Biochemist: Which surface of D-ribose pyranase from Pediococcus pentosaceus does this nanobody cover?

The target sequence is: MKKTKMINSDMSRVIAQMGHFDKLSIGDAGMPVPMGIEKIDLAVDNGIPSFMQVLTNVLEELEVQRIYLAEEIKTENPKMLENIKALMPETPITFMPHSDMKQDLNNCHAFVRTGEMTPYSNIILESGVVF

The starting nanobody is: QVQLVESGGGLVQAGGSLRLSCAASGRTFSIIQDAWFRRAPGKEREFVAAIRSIRGRKYYTDSVKGRFTISRDHAKNTVSLQMNSLRPEDTAVYYCAALLFNSANGEFYLSWGQGTRVTVSA

Structural biologist: It covers a largely helical patch, including target residues M52, E60, K79, E82, A86 and L87, and reaches loop residues such as P89 and E90. All three of the binder's CDR loops take part, with some framework. Numbering is sequential along each chain, with no antibody scheme. Structures and outcomes are computed, not measured, and each effect reflects a prediction model's score for the interface.

Biochemist: Each round mutates the best design so far, the parent sequence. What does R52F do in CDR2?

Structural biologist: It is far inferior by the score. The binder's R52 hydrogen-bonds to the backbone of target L87, which phenylalanine's side chain cannot do. The mutant cannot be placed reliably on the target, so blaming that bond is an inference.

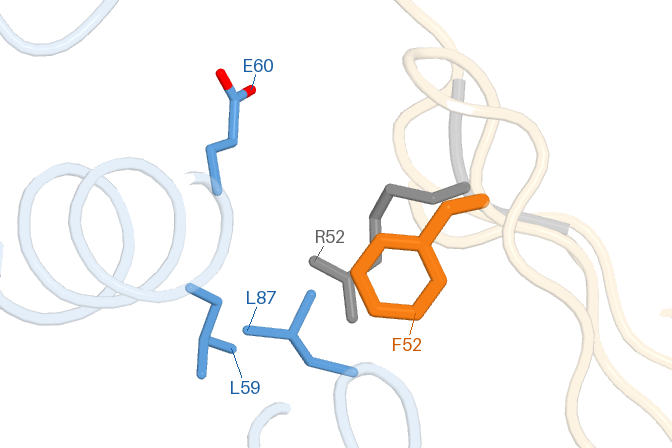
R52F is shown near target L59, E60 and L87, with the old side chain gray, the new one orange and target residues blue. The close-ups each come from a single predicted structure, whose polar contacts are dashed; the text counts only contacts that most of the models share.

Biochemist: What about Q33A, in CDR1?

Structural biologist: This too is far inferior by the score. The glutamine hydrogen-bonds to the backbone of target A86 and rests against L87. With alanine, the prediction settles on no convincing arrangement, perhaps because a methyl group offers that backbone no polar partner.

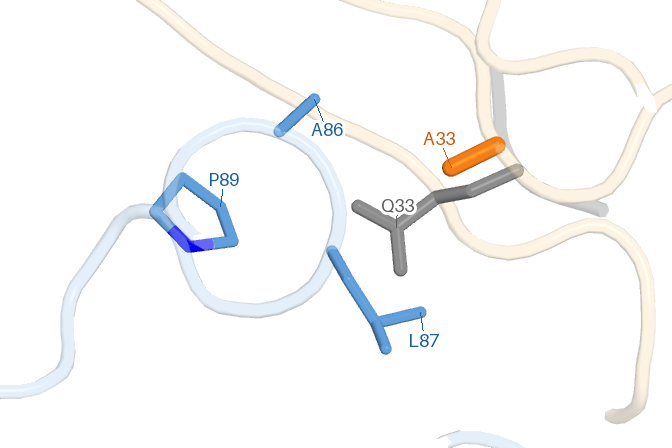
Q33A is shown with target A86, L87 and P89.

Biochemist: How does L110V fare in CDR3?

Structural biologist: By the score it is far superior, and it becomes the parent sequence. Leucine lies against target E82 and A86, valine against E82. The backbone of binder F108 gains a hydrogen bond to target N83, although binder R52 and F101 lose contacts with L87 and Q53, respectively. The smaller side chain may let CDR3 settle better against the helix.

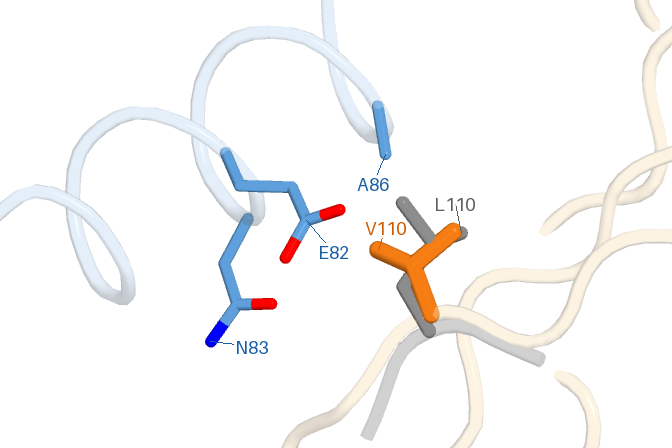
L110V is shown with target E82, N83 and A86.

Biochemist: And F108W, in the same loop?

Structural biologist: The score is about level, so F108 stays. Both rings contact target M52 and Q53, and the backbone bond to N83 persists, suggesting that either aromatic suits this spot. Elsewhere, binder R55 meets target T4 but loses its bond to the E60 backbone, and binder R57 loses its salt bridge to E63.

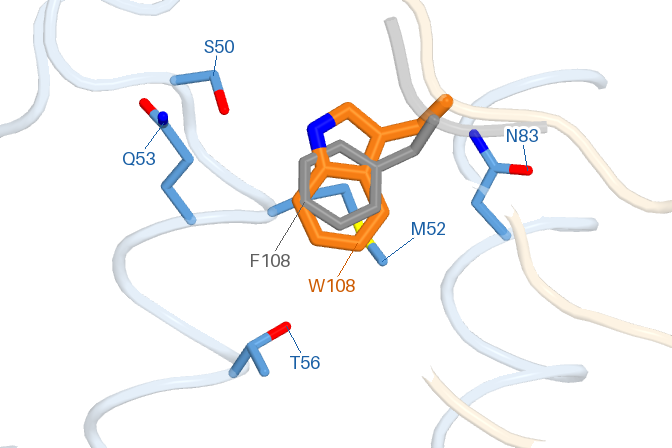
F108W is shown with target M52, Q53, T56 and N83.

Biochemist: What happens with V110N?

Structural biologist: It is far inferior to the parent sequence by the score. Asparagine trades valine's packing against target E82 for a hydrogen bond to N83, while binder L99 and F108 lose their contacts with N83. The polar group may unsettle CDR3, and new contacts from binder R55 and Y60 do not compensate.

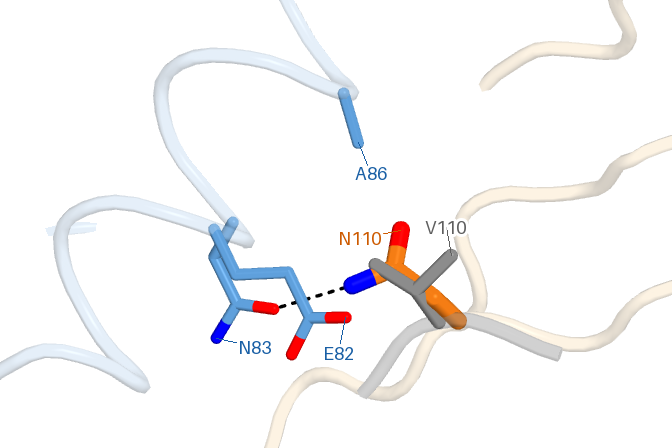
V110N is shown beside target E82, N83 and A86.

Biochemist: Back in CDR1, what does Q33R give?

Structural biologist: A slightly inferior design by the score. Glutamine here bonds to the backbone of target A86 and L87; arginine keeps the L87 bond and adds a salt bridge with E90. Despite further gains elsewhere, losing the A86 bond or fitting in a longer side chain may carry a small cost.

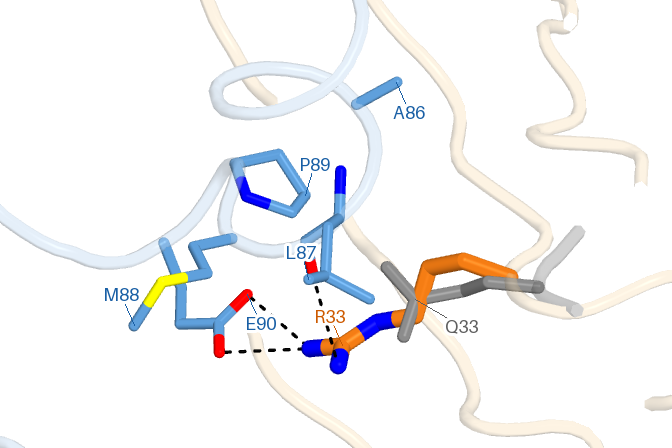
Q33R is shown with target A86, L87, P89 and E90.

Biochemist: What about Y109F, in CDR3?

Structural biologist: It is slightly superior by the score and is carried forward. With or without the hydroxyl, the ring only grazes target K79 and N83, so the contacts do not explain the gain.

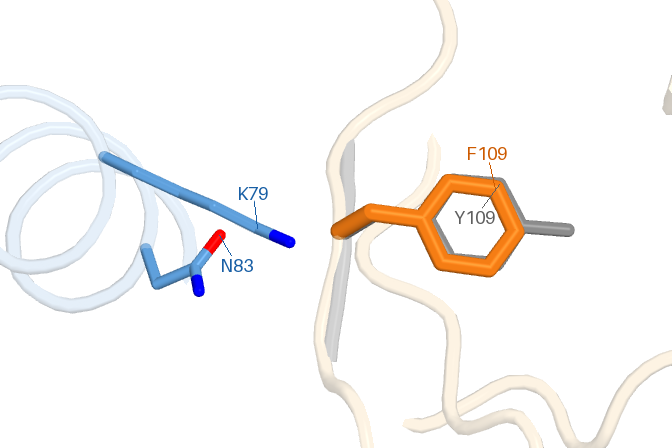
Y109F is shown with target K79 and N83.

Biochemist: How does Q33N compare?

Structural biologist: The score rates it slightly superior, so N33 joins the parent sequence. The shorter amide keeps the hydrogen bond to the target's A86 backbone and gives up the one to L87, while binder R52 gains a salt bridge with target E90. Reaching A86 appears to be enough here.

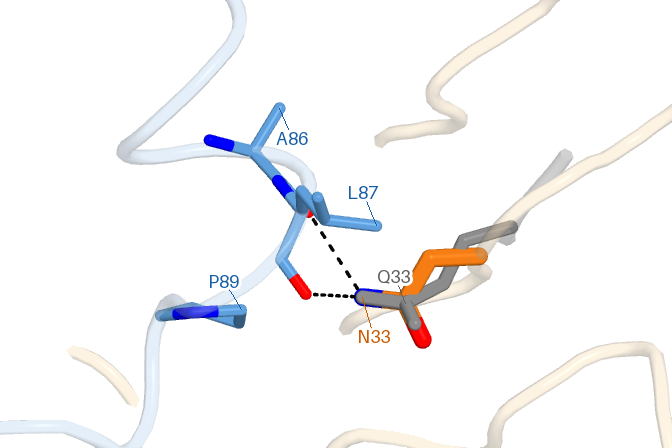
Q33N is shown with target A86, L87 and P89.

Biochemist: And V110H, in CDR3?

Structural biologist: That is inferior by the score. Histidine lies against target E82 and A86, as valine now does, but binder E107 loses its salt bridge with target K79. The larger ring may shift the loop, even though binder R55 and F101 pick up contacts.

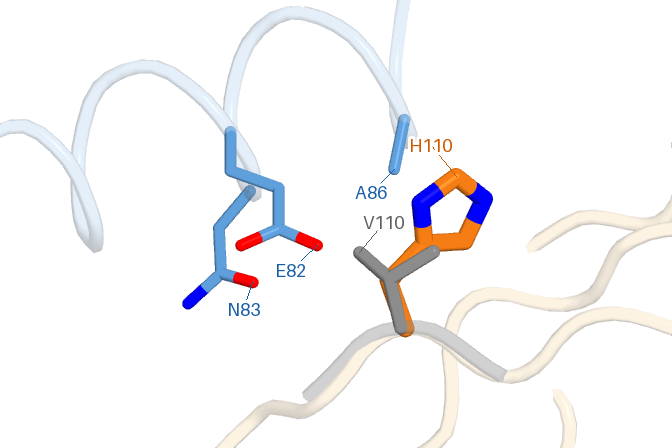
V110H is shown with target E82, N83 and A86.

Biochemist: What does F108D do?

Structural biologist: It comes out far inferior by the score. Aspartate still touches target M52 and keeps the backbone bond to N83, even adding one to K79. However, packing against Q53 disappears, as does the salt bridge from binder E107 to K79. A small, charged group is probably a poor substitute for a ring covering methionine.

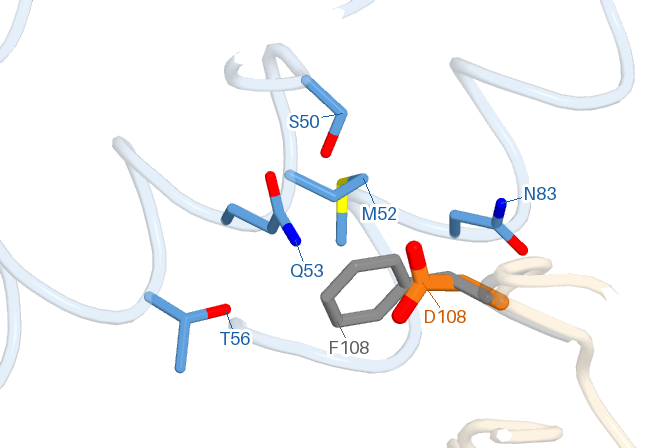
F108D is shown with target M52, Q53, T56 and N83.

Biochemist: Over in CDR2, what about Y59V?

Structural biologist: The score is essentially unchanged, and Y59 stays. Valine rests against target E90 just as tyrosine does, so the ring seems dispensable. Binder R52 loses its links to target L87 and E90, while binder R55 gains contacts with L59 and E60.

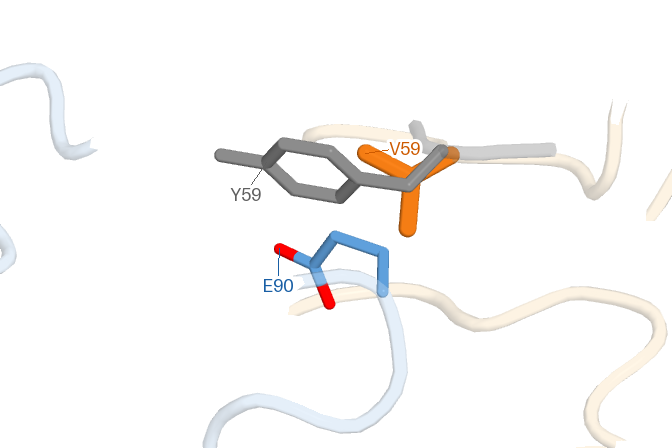
Y59V is shown with target E90.

Biochemist: How does L99Y fare in CDR3?

Structural biologist: By the score, it is far inferior. Leucine nestles against target N83, A86 and L87; tyrosine keeps A86 and L87 but exchanges N83 for M52. Binder E107, F108 and V110 lose their respective contacts with K79, N83 and E82, suggesting that the bulky ring displaces the loop.

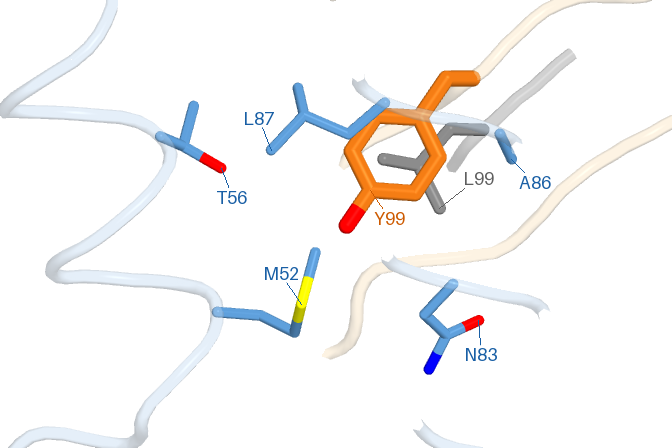
L99Y is shown with target M52, T56, N83, A86 and L87.

Biochemist: And L99V?

Structural biologist: It is also far inferior by the score. Valine retains target A86 and L87 but no longer reaches N83, and the binder again loses the E107 salt bridge and F108 backbone bond. Leucine's length and shape may be what support these neighbors.

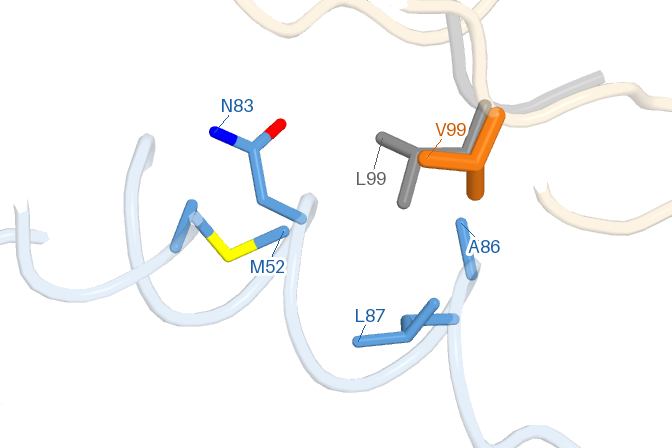
L99V is shown with target M52, N83, A86 and L87.

Biochemist: What comes of N33F, in CDR1?

Structural biologist: A far inferior design by the score, with no dependable placement on the target. Phenylalanine cannot supply asparagine's hydrogen bond to the target's A86 backbone. Together with the alanine result, this suggests that the position needs a hydrogen-bond donor.

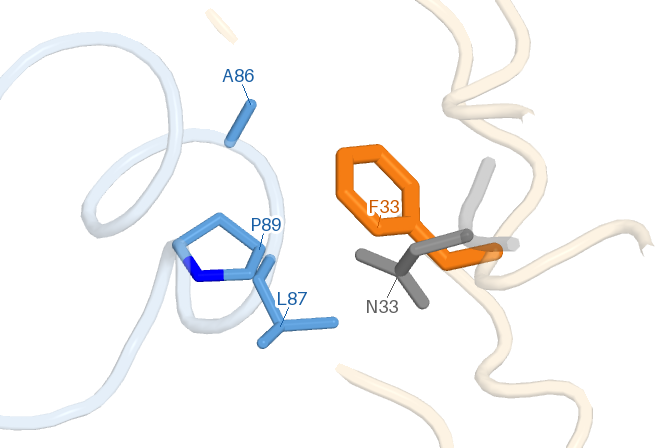
N33F is shown with target A86, L87 and P89.

Biochemist: What about I54S, in CDR2?

Structural biologist: It is slightly superior by the score and enters the parent sequence. Isoleucine leans on target K5 and E60, whereas serine hydrogen-bonds to E60. A small polar group plausibly suits this charged patch better, although binder R52 loses its bond to the target's L87 backbone.

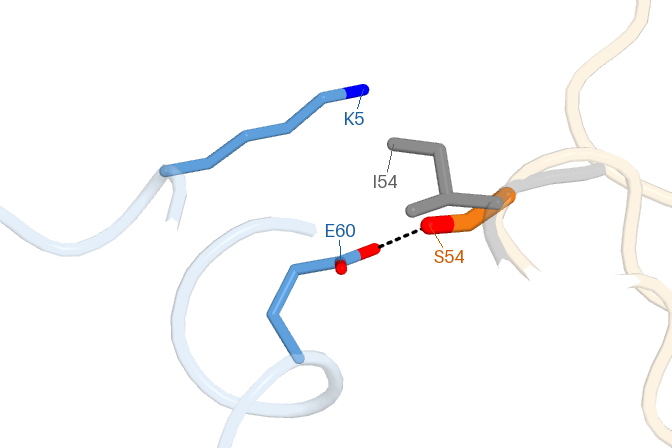
I54S is shown with target K5 and E60.

Biochemist: How does Y59N compare?

Structural biologist: It scores about the same and is not adopted. Asparagine preserves the packing against target E90, again suggesting a tolerant position. Binder R52 swaps its E90 salt bridge for a bond to the L87 backbone, and binder R55 loses its bond to the E60 backbone.

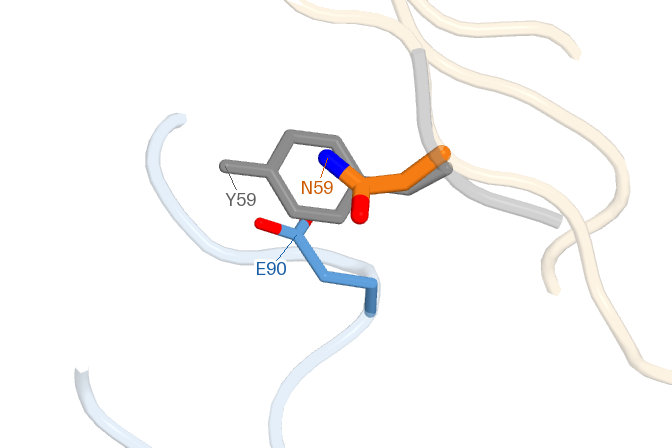
Y59N is shown with target E90.

Biochemist: And R57H, also in CDR2?

Structural biologist: The score hardly moves, so R57 remains. Arginine's salt bridge with target E63 disappears, and histidine finds no lasting partner. That bridge may matter little, or new contacts, including binder S54 with target K5 and binder R55 with target E61, may offset the losses.

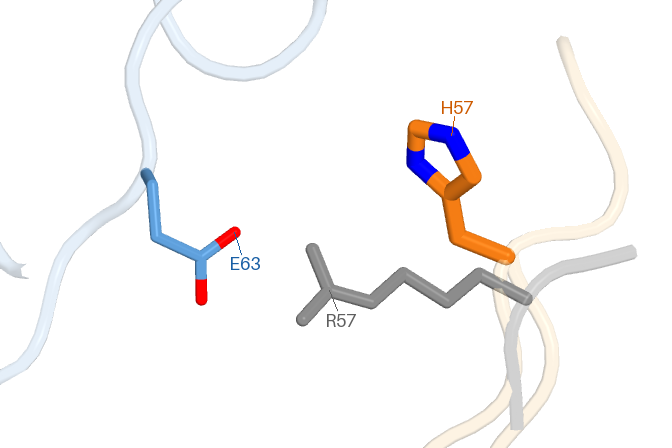
R57H is shown with target E63.

Biochemist: What does V110N do in this parent sequence?

Structural biologist: It is inferior by the score. Valine sits against target E82 and A86, whereas asparagine only brushes that helix. Binder L99 and F108 again lose their contacts with target N83, and binder R55 loses its E60 salt bridge. A compact nonpolar side chain seems to seat CDR3 better.

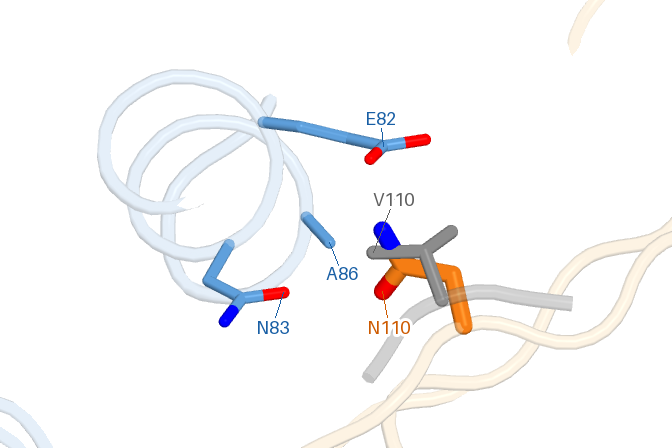
V110N is shown with target E82, N83 and A86.

Biochemist: What about L99F?

Structural biologist: The score marks it far inferior. Phenylalanine keeps leucine's contacts with target N83, A86 and L87 and adds M52, but binder F108 and W112 lose their hydrogen bonds to N83 and E82, respectively. Every replacement tried for L99 loses that F108 bond, which suggests that fit matters more than extra contact.

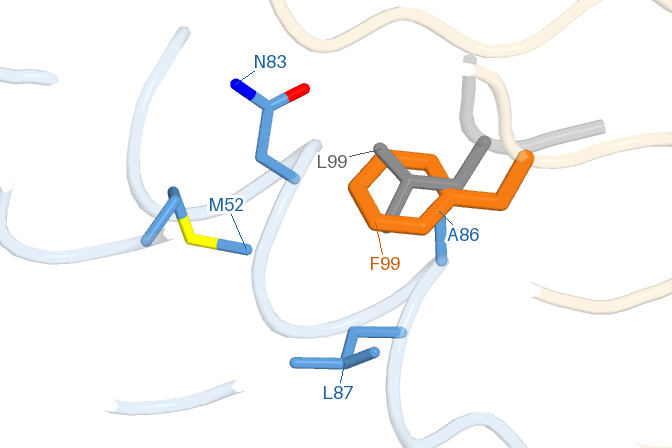
L99F is shown with target M52, N83, A86 and L87.

Biochemist: Which design is best overall?

Structural biologist: The one carrying Q33N, I54S, Y109F and L110V. It is far superior to the start by the score, with L110V the largest step, and its interface is predicted with confidence.

Its sequence is: QVQLVESGGGLVQAGGSLRLSCAASGRTFSIINDAWFRRAPGKEREFVAAIRSSRGRKYYTDSVKGRFTISRDHAKNTVSLQMNSLRPEDTAVYYCAALLFNSANGEFFVSWGQGTRVTVSA

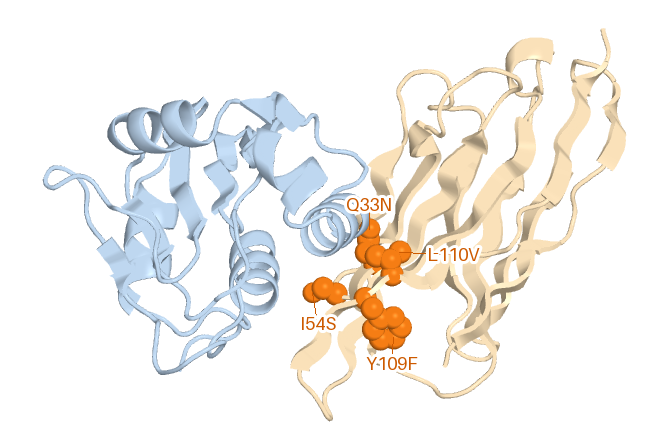
The final complex is shown with the target pale blue, the binder pale orange and side chains that differ from the start as orange spheres.

Biochemist: What does this target want from a binder?

Structural biologist: The predictions favor a CDR3 fitted closely to the target's helical surface from K79 to L87. In the binder, that means leucine at 99, compact nonpolar valine at 110, and an aromatic at 108 covering target M52 and Q53, with its backbone bonded to N83. Binder position 33 favors a hydrogen-bond donor, ideally asparagine reaching the target's A86 backbone.

In CDR2, the predictions support keeping R52, which ends up paired with target E90, though only phenylalanine is compared with it. Serine at binder 54, facing target E60, helps slightly, as does phenylalanine at 109 in CDR3, while 57 and 59 tolerate the mutations tried. The changes to avoid in the binder are nonpolar residues at 33, phenylalanine at 52, smaller or aromatic residues at 99, aspartate at 108, and larger or polar residues at 110.